# Side-chain substitutions in a minibinder against a Clostridium TetR-family regulator

The site on this TetR-family transcriptional regulator from Clostridium poses a mixed chemical problem. Its largely helical surface sets nonpolar side chains, which are favorable to bury, among acidic and polar groups that need partners if they lose contact with water. All structures and binding effects described here come from computation, and none from measurement.

Target sequence: MVDITKGEKSKGRIIECAAELFLKNGYNNTGIKEILQETQLPKGSFYYHFKSKKDLAIEVADYYKSKIGSWILRISEDKTWNDFIDNLIEDIISDAKEGNYYGCPFATIASEMAFLDPEMVQSYSMPMMNLISVFSMVLEFSGISKEQVESDAKKAFALFEGYVMYYRVTKDIEILETLREQLKNIY

Starting binder, 87 residues: HKSKKEKKREKRLRRLRYLSYRISIILSMMSPSGGKESEEDKKDKKEYEKLEKQLEKLEASDGDNKKEQKKLEKKMKKLIKKLMKRN

The binder's first helix lies across target L73, V134, M137 and F141, the following loop reaches target D62 and K65, and the third helix also touches target L73. Each candidate is built on, and compared with, the template, meaning the best design so far. All substitutions are in the binder, and target residues are marked as such.

1. R22N/M29L is predicted to impair binding. In the first helix, R22 forms a salt bridge with target E77 and a hydrogen bond to the target L73 backbone, and the shorter, neutral asparagine makes neither. L29 trades methionine's contact with target N130 for one with target K65. Either substitution could be responsible.

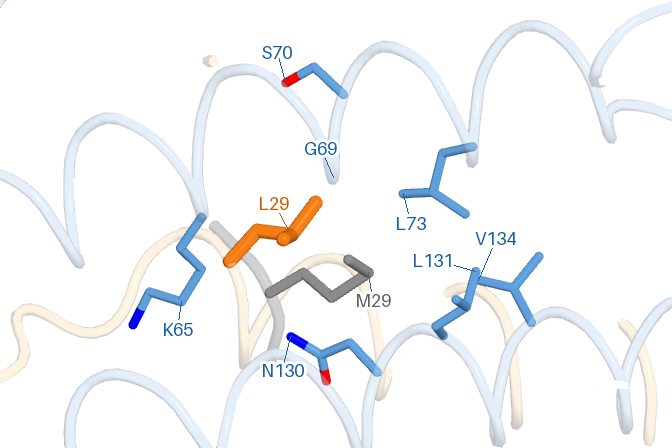
M29L near target G69, L73 and N130, with the old side chain gray, the new one orange and target residues blue. Each close-up shows one of several predicted models, with close polar atoms joined by dashes; only those that persist from model to model count as bonds in the text.

2. Predicted binding is impaired by Y21R/I25G. R21 gains a salt bridge to target E140, but glycine gives up the packing of I25 against target S133, V134 and M137. That uncovered surface, together with glycine's low helix propensity, may outweigh the new charge pair.

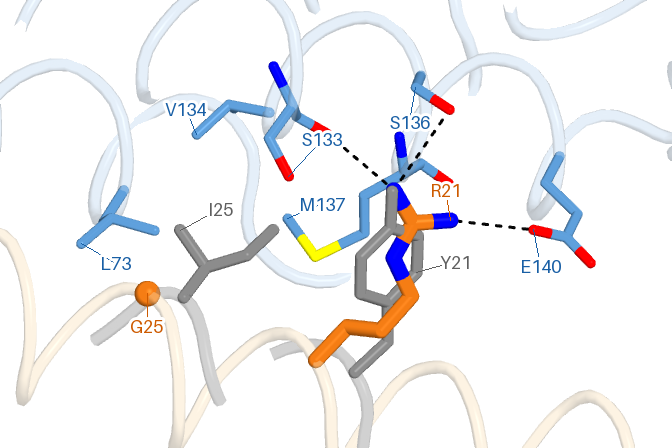
Y21R/I25G with target S133, V134, M137 and E140.

3. Y18W alone is predicted to impair binding. Tryptophan still covers target M137 and F141 and reaches target S76 and E77, but tyrosine's hydrogen bond to the target D78 backbone disappears, as does the one from binder R22 to target L73. Extra bulk apparently does not repay these losses.

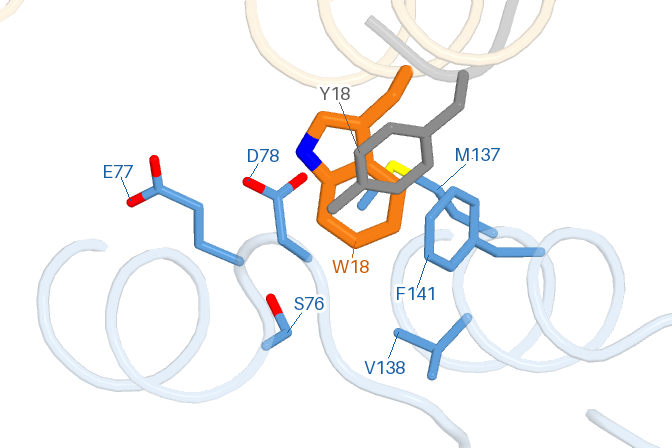
Y18W with target E77, D78, M137 and F141.

4. Y18K/M84V is predicted to impair binding severely. The template's Y18 lies on target M137 and F141, and M84, in the third helix, on target L73. Lysine puts a charge by a nonpolar patch and valine shortens the reach, but the candidate cannot be placed reliably, so the cause remains uncertain.

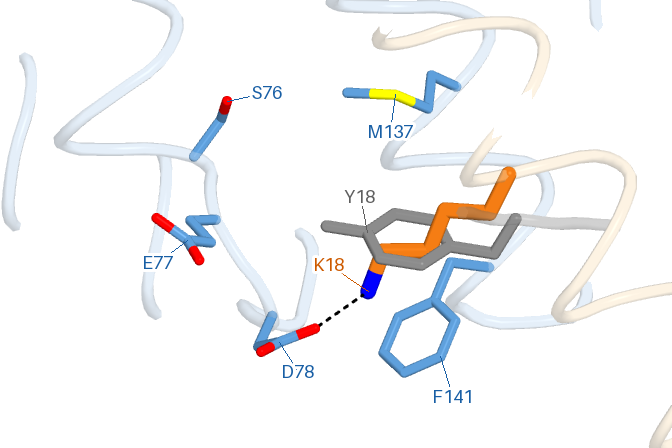
Y18K with target D78, M137 and F141.

5. For R15Y/Y18F/R22M, the prediction is impaired binding. Y15 replaces a salt bridge to target D78 with a hydrogen bond and packs against target F141. F18 and M22 retain nonpolar contact but lose their bonds to the target backbone, and the salt bridge to target E77 goes too. These combined polar losses are a plausible cause.

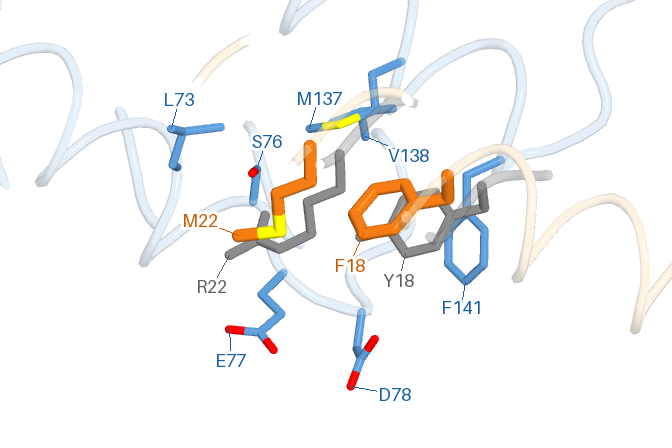
Y18F/R22M with target L73, E77, D78 and M137.

6. Y18E/I25L/S33K is also predicted to impair binding. E18 keeps only the contact with target F141 and brings a negative charge to an acidic region. L25 preserves isoleucine's partners, while K33, in the loop, exchanges hydrogen bonds to target D62 for one to target S123. Binder R22 loses its salt bridge as well, so no single cause stands out.

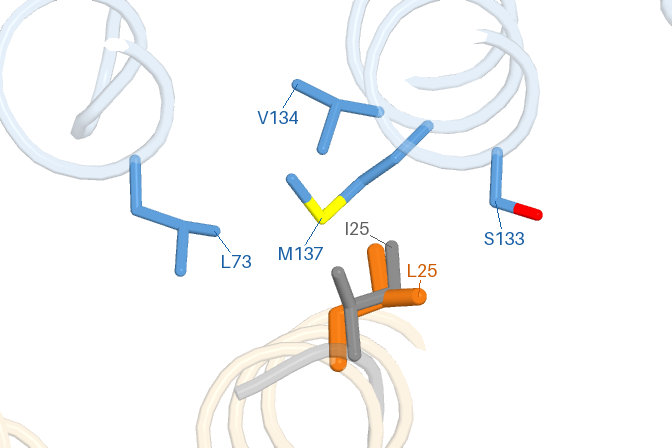
I25L with target S133, V134 and M137.

7. R15Y/Y18T is predicted to improve binding and becomes the template. Y15 gives up the salt bridge to target D78 and settles against target F141. T18 still touches target M137 and F141 but loses the bond to the target D78 backbone, while binder R14 gains a salt bridge to target E140. The new ring contact and charge pair may compensate for the losses.

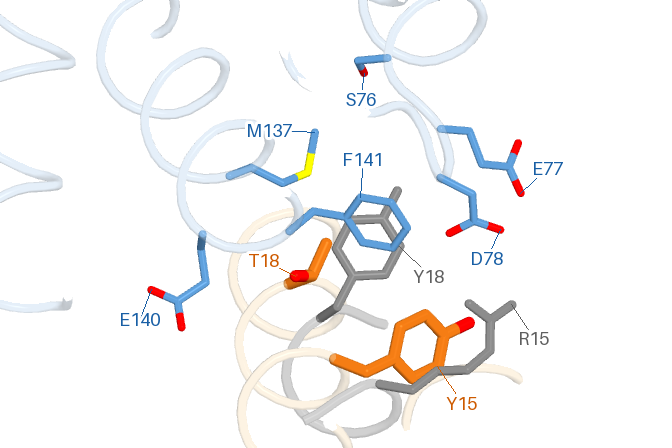
R15Y/Y18T with target D78, M137, E140 and F141.

8. Predicted binding improves again with M29F/N87M, which is carried forward. In this template M29 touches only target G69, whereas F29 also reaches target K65, I72, L73, N130 and L131. Glycine's lack of a side chain plausibly leaves room for the ring. At the C-terminus, M87 lies against target S66, G69 and S70, where asparagine had no stable contact. Both may contribute by burying more surface.

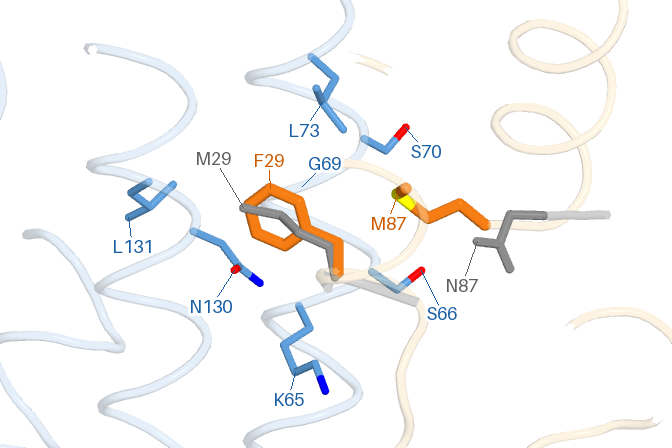
M29F/N87M with target S66, G69, S70, L73 and L131.

9. T18F/S28A/S33D leaves predicted binding essentially unchanged, and the template stays. F18 touches target F141 as threonine did, and A28 loses serine's hydrogen bond to target N130. D33 bonds to target S123 but puts a like charge beside target D62, which may offset gains such as the restored salt bridge of binder R22.

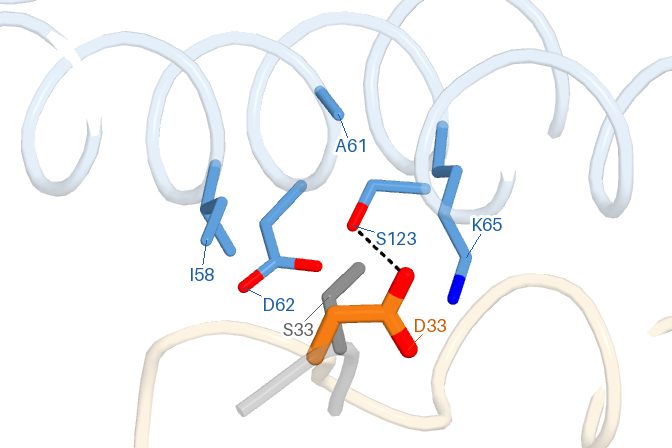
S33D with target D62, K65 and S123.

10. R14K/T18F/S28A is predicted to improve binding and is adopted. R14 only grazed target E140, and K14 has no stable partner. F18 and A28 behave as in the previous candidate, and binder R22 again pairs with target E77. Keeping S33 avoids the like-charge contact, although R14K also distinguishes the two candidates, and the contacts do not clearly explain the gain.

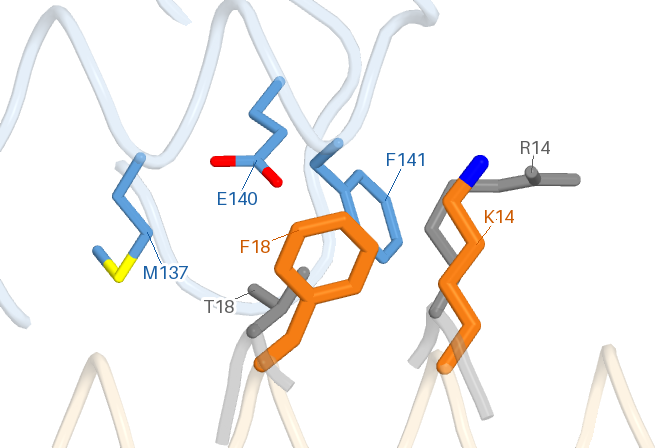
R14K/T18F with target M137, E140 and F141.

11. With Y15N/F29N/S33L, binding is predicted to be strongly impaired. N15 loses the hydrogen bond to target D78, and N29 retains only target L73 from the ring's broad packing, adding a backbone bond to target K65. L33 adds packing but cannot make serine's side-chain bond to target D62. The vacated space around position 29 is a likely contributor.

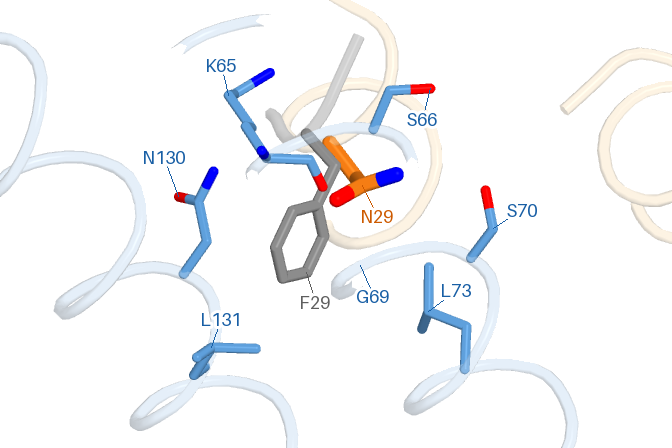
F29N with target K65, G69, L73 and L131.

12. F18Y is predicted to improve binding and enters the template, restoring the starting residue. Phenylalanine touched only target F141. Tyrosine also covers target M137 and hydrogen-bonds to both the backbone and side chain of target D78. The added hydroxyl is the only chemical difference, and it probably anchors the ring at the polar rim of this patch.

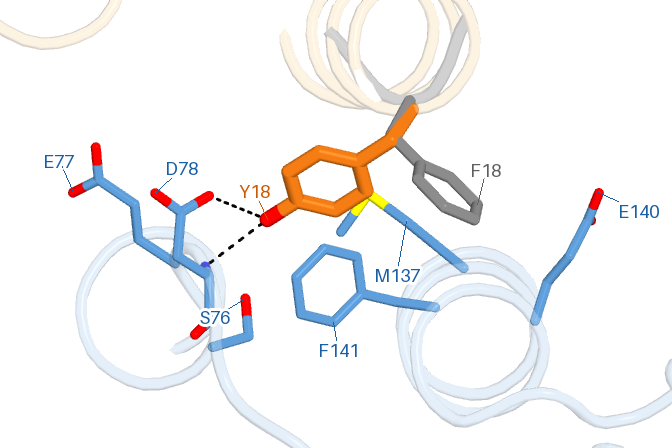
F18Y with target D78, M137 and F141.

13. S33T has no appreciable effect on predicted binding, so serine is retained. Threonine keeps the backbone and side-chain hydrogen bonds to target D62 and the contact with target S123. Its extra methyl group seems simply to be tolerated.

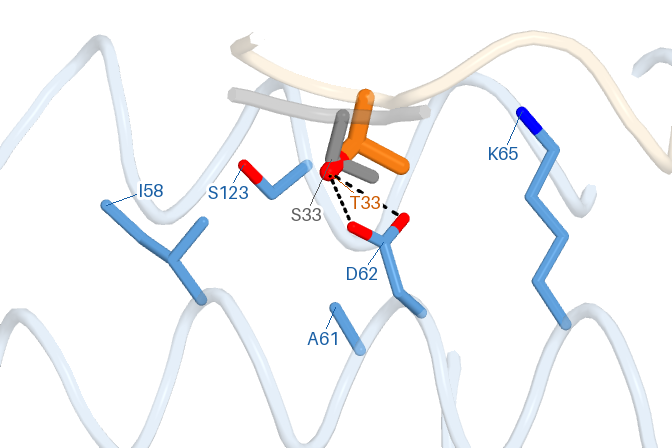
S33T with target D62 and S123.

14. R22L/F29D is predicted to impair binding greatly. L22 loses the salt bridge to target E77 and the bond to the target L73 backbone. D29 hydrogen-bonds to target N130 but gives up the ring's packing, and a carboxylate is probably costly in such nonpolar surroundings. Binder Y15 also loses its hold on target D78 and F141.

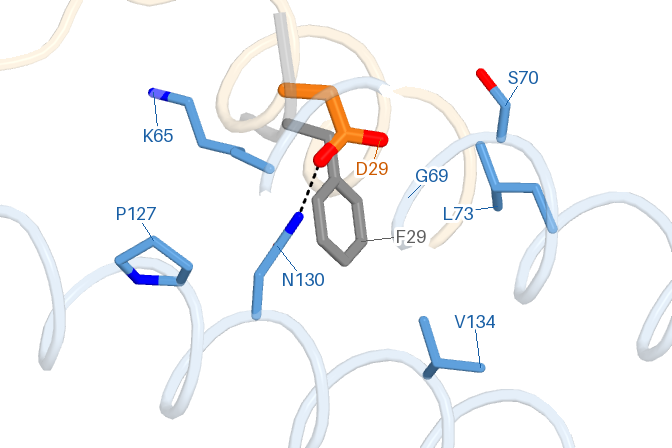
F29D with target G69, L73, N130 and V134.

15. Predicted binding stays about the same with I25N, which is not adopted. Asparagine loses isoleucine's contacts with target L73 and M137, but still touches target S133 and V134 and hydrogen-bonds to the former. Binder Y21 gains a bond to target E140. The polar gains appear to balance the lost packing.

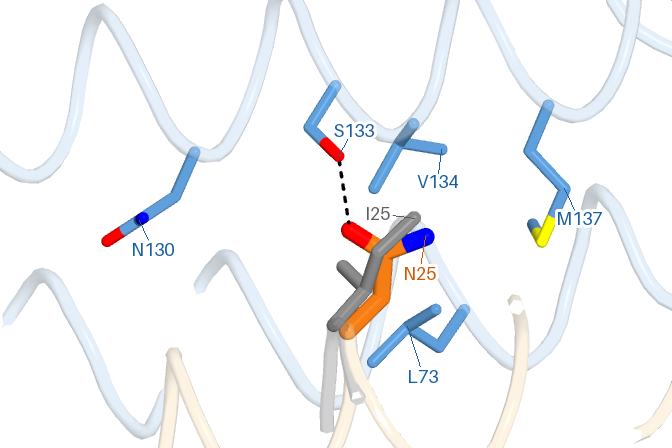
I25N with target L73, S133, V134 and M137.

16. Y18F/Y21A is predicted to impair binding. F18 forfeits the hydrogen bonds to target D78, reversing candidate 12, and alanine is too short to reproduce the packing of Y21 on target S136 and M137. Both substitutions reduce coverage of target M137, and the share due to Y21A is unresolved.

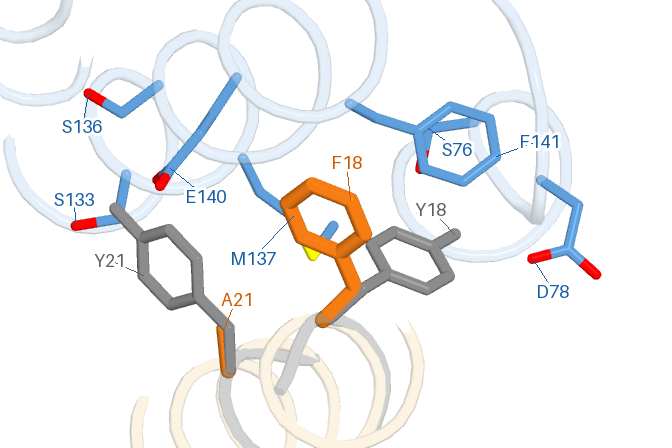
Y18F/Y21A with target D78, S136, M137 and F141.

17. Y21F/M87L makes little difference to predicted binding, and the template is kept. F21 covers target S136 and M137 as tyrosine does, suggesting that this hydroxyl is dispensable. L87 packs on target G69 and S70 and keeps the backbone bond to target S66, though it no longer packs against that residue.

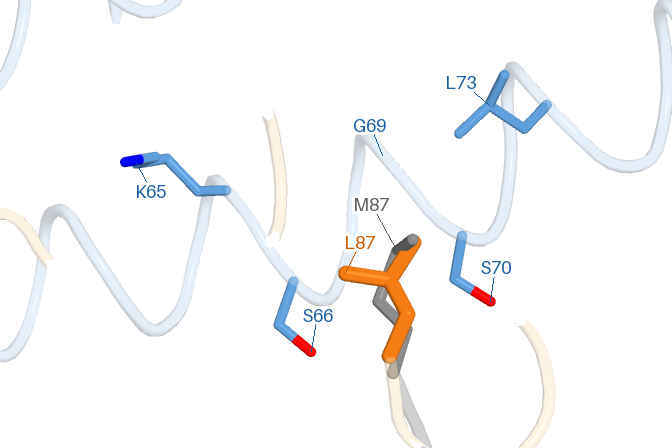
M87L with target S66, G69 and S70.

The best design overall is candidate 12, which differs from the start by R14K/R15Y/S28A/M29F/N87M. Its interface is modelled with confidence, and its predicted binding is greatly improved over the starting design.

Final binder: HKSKKEKKREKRLKYLRYLSYRISIILAFMSPSGGKESEEDKKDKKEYEKLEKQLEKLEASDGDNKKEQKKLEKKMKKLIKKLMKRM

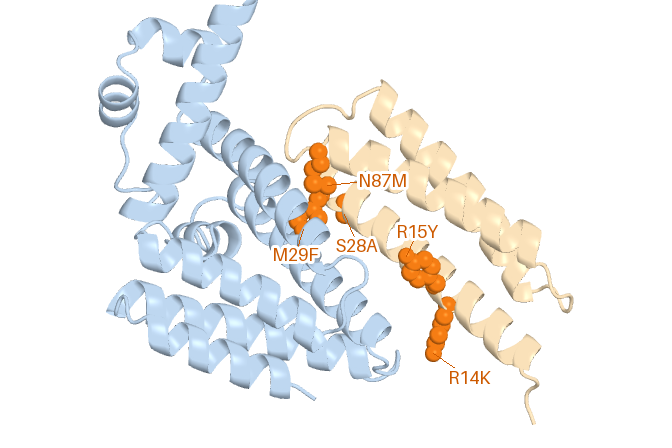
The final complex, with the target pale blue, the binder pale orange and side chains that differ from the start as orange spheres.

The predictions favor aromatic side chains at both ends of the first helix's contact face. At one end, binder F29 spreads over target G69, I72, L73 and L131. At the other, Y15 and Y18 cover target F141 while hydrogen-bonding to target D78. The clearest evidence is at position 18, where tyrosine outperforms both phenylalanine and tryptophan in single substitutions.

Between these ends, the predictions favor arginine at binder position 22, reaching target E77 and the target L73 backbone, and a ring at 21 over target M137. Position 25 accepts isoleucine or asparagine, and a small hydroxyl side chain at 33 suits target D62. Methionine at 84 and methionine or leucine at 87 extend the packing around target S70.

The substitutions to avoid appear to be charges at binder position 18, small polar residues at 29, removal of the arginine at 22, and truncation to alanine at 21 or glycine at 25. Each was tried only alongside other substitutions, so these cautions are less certain than the preference for tyrosine at 18.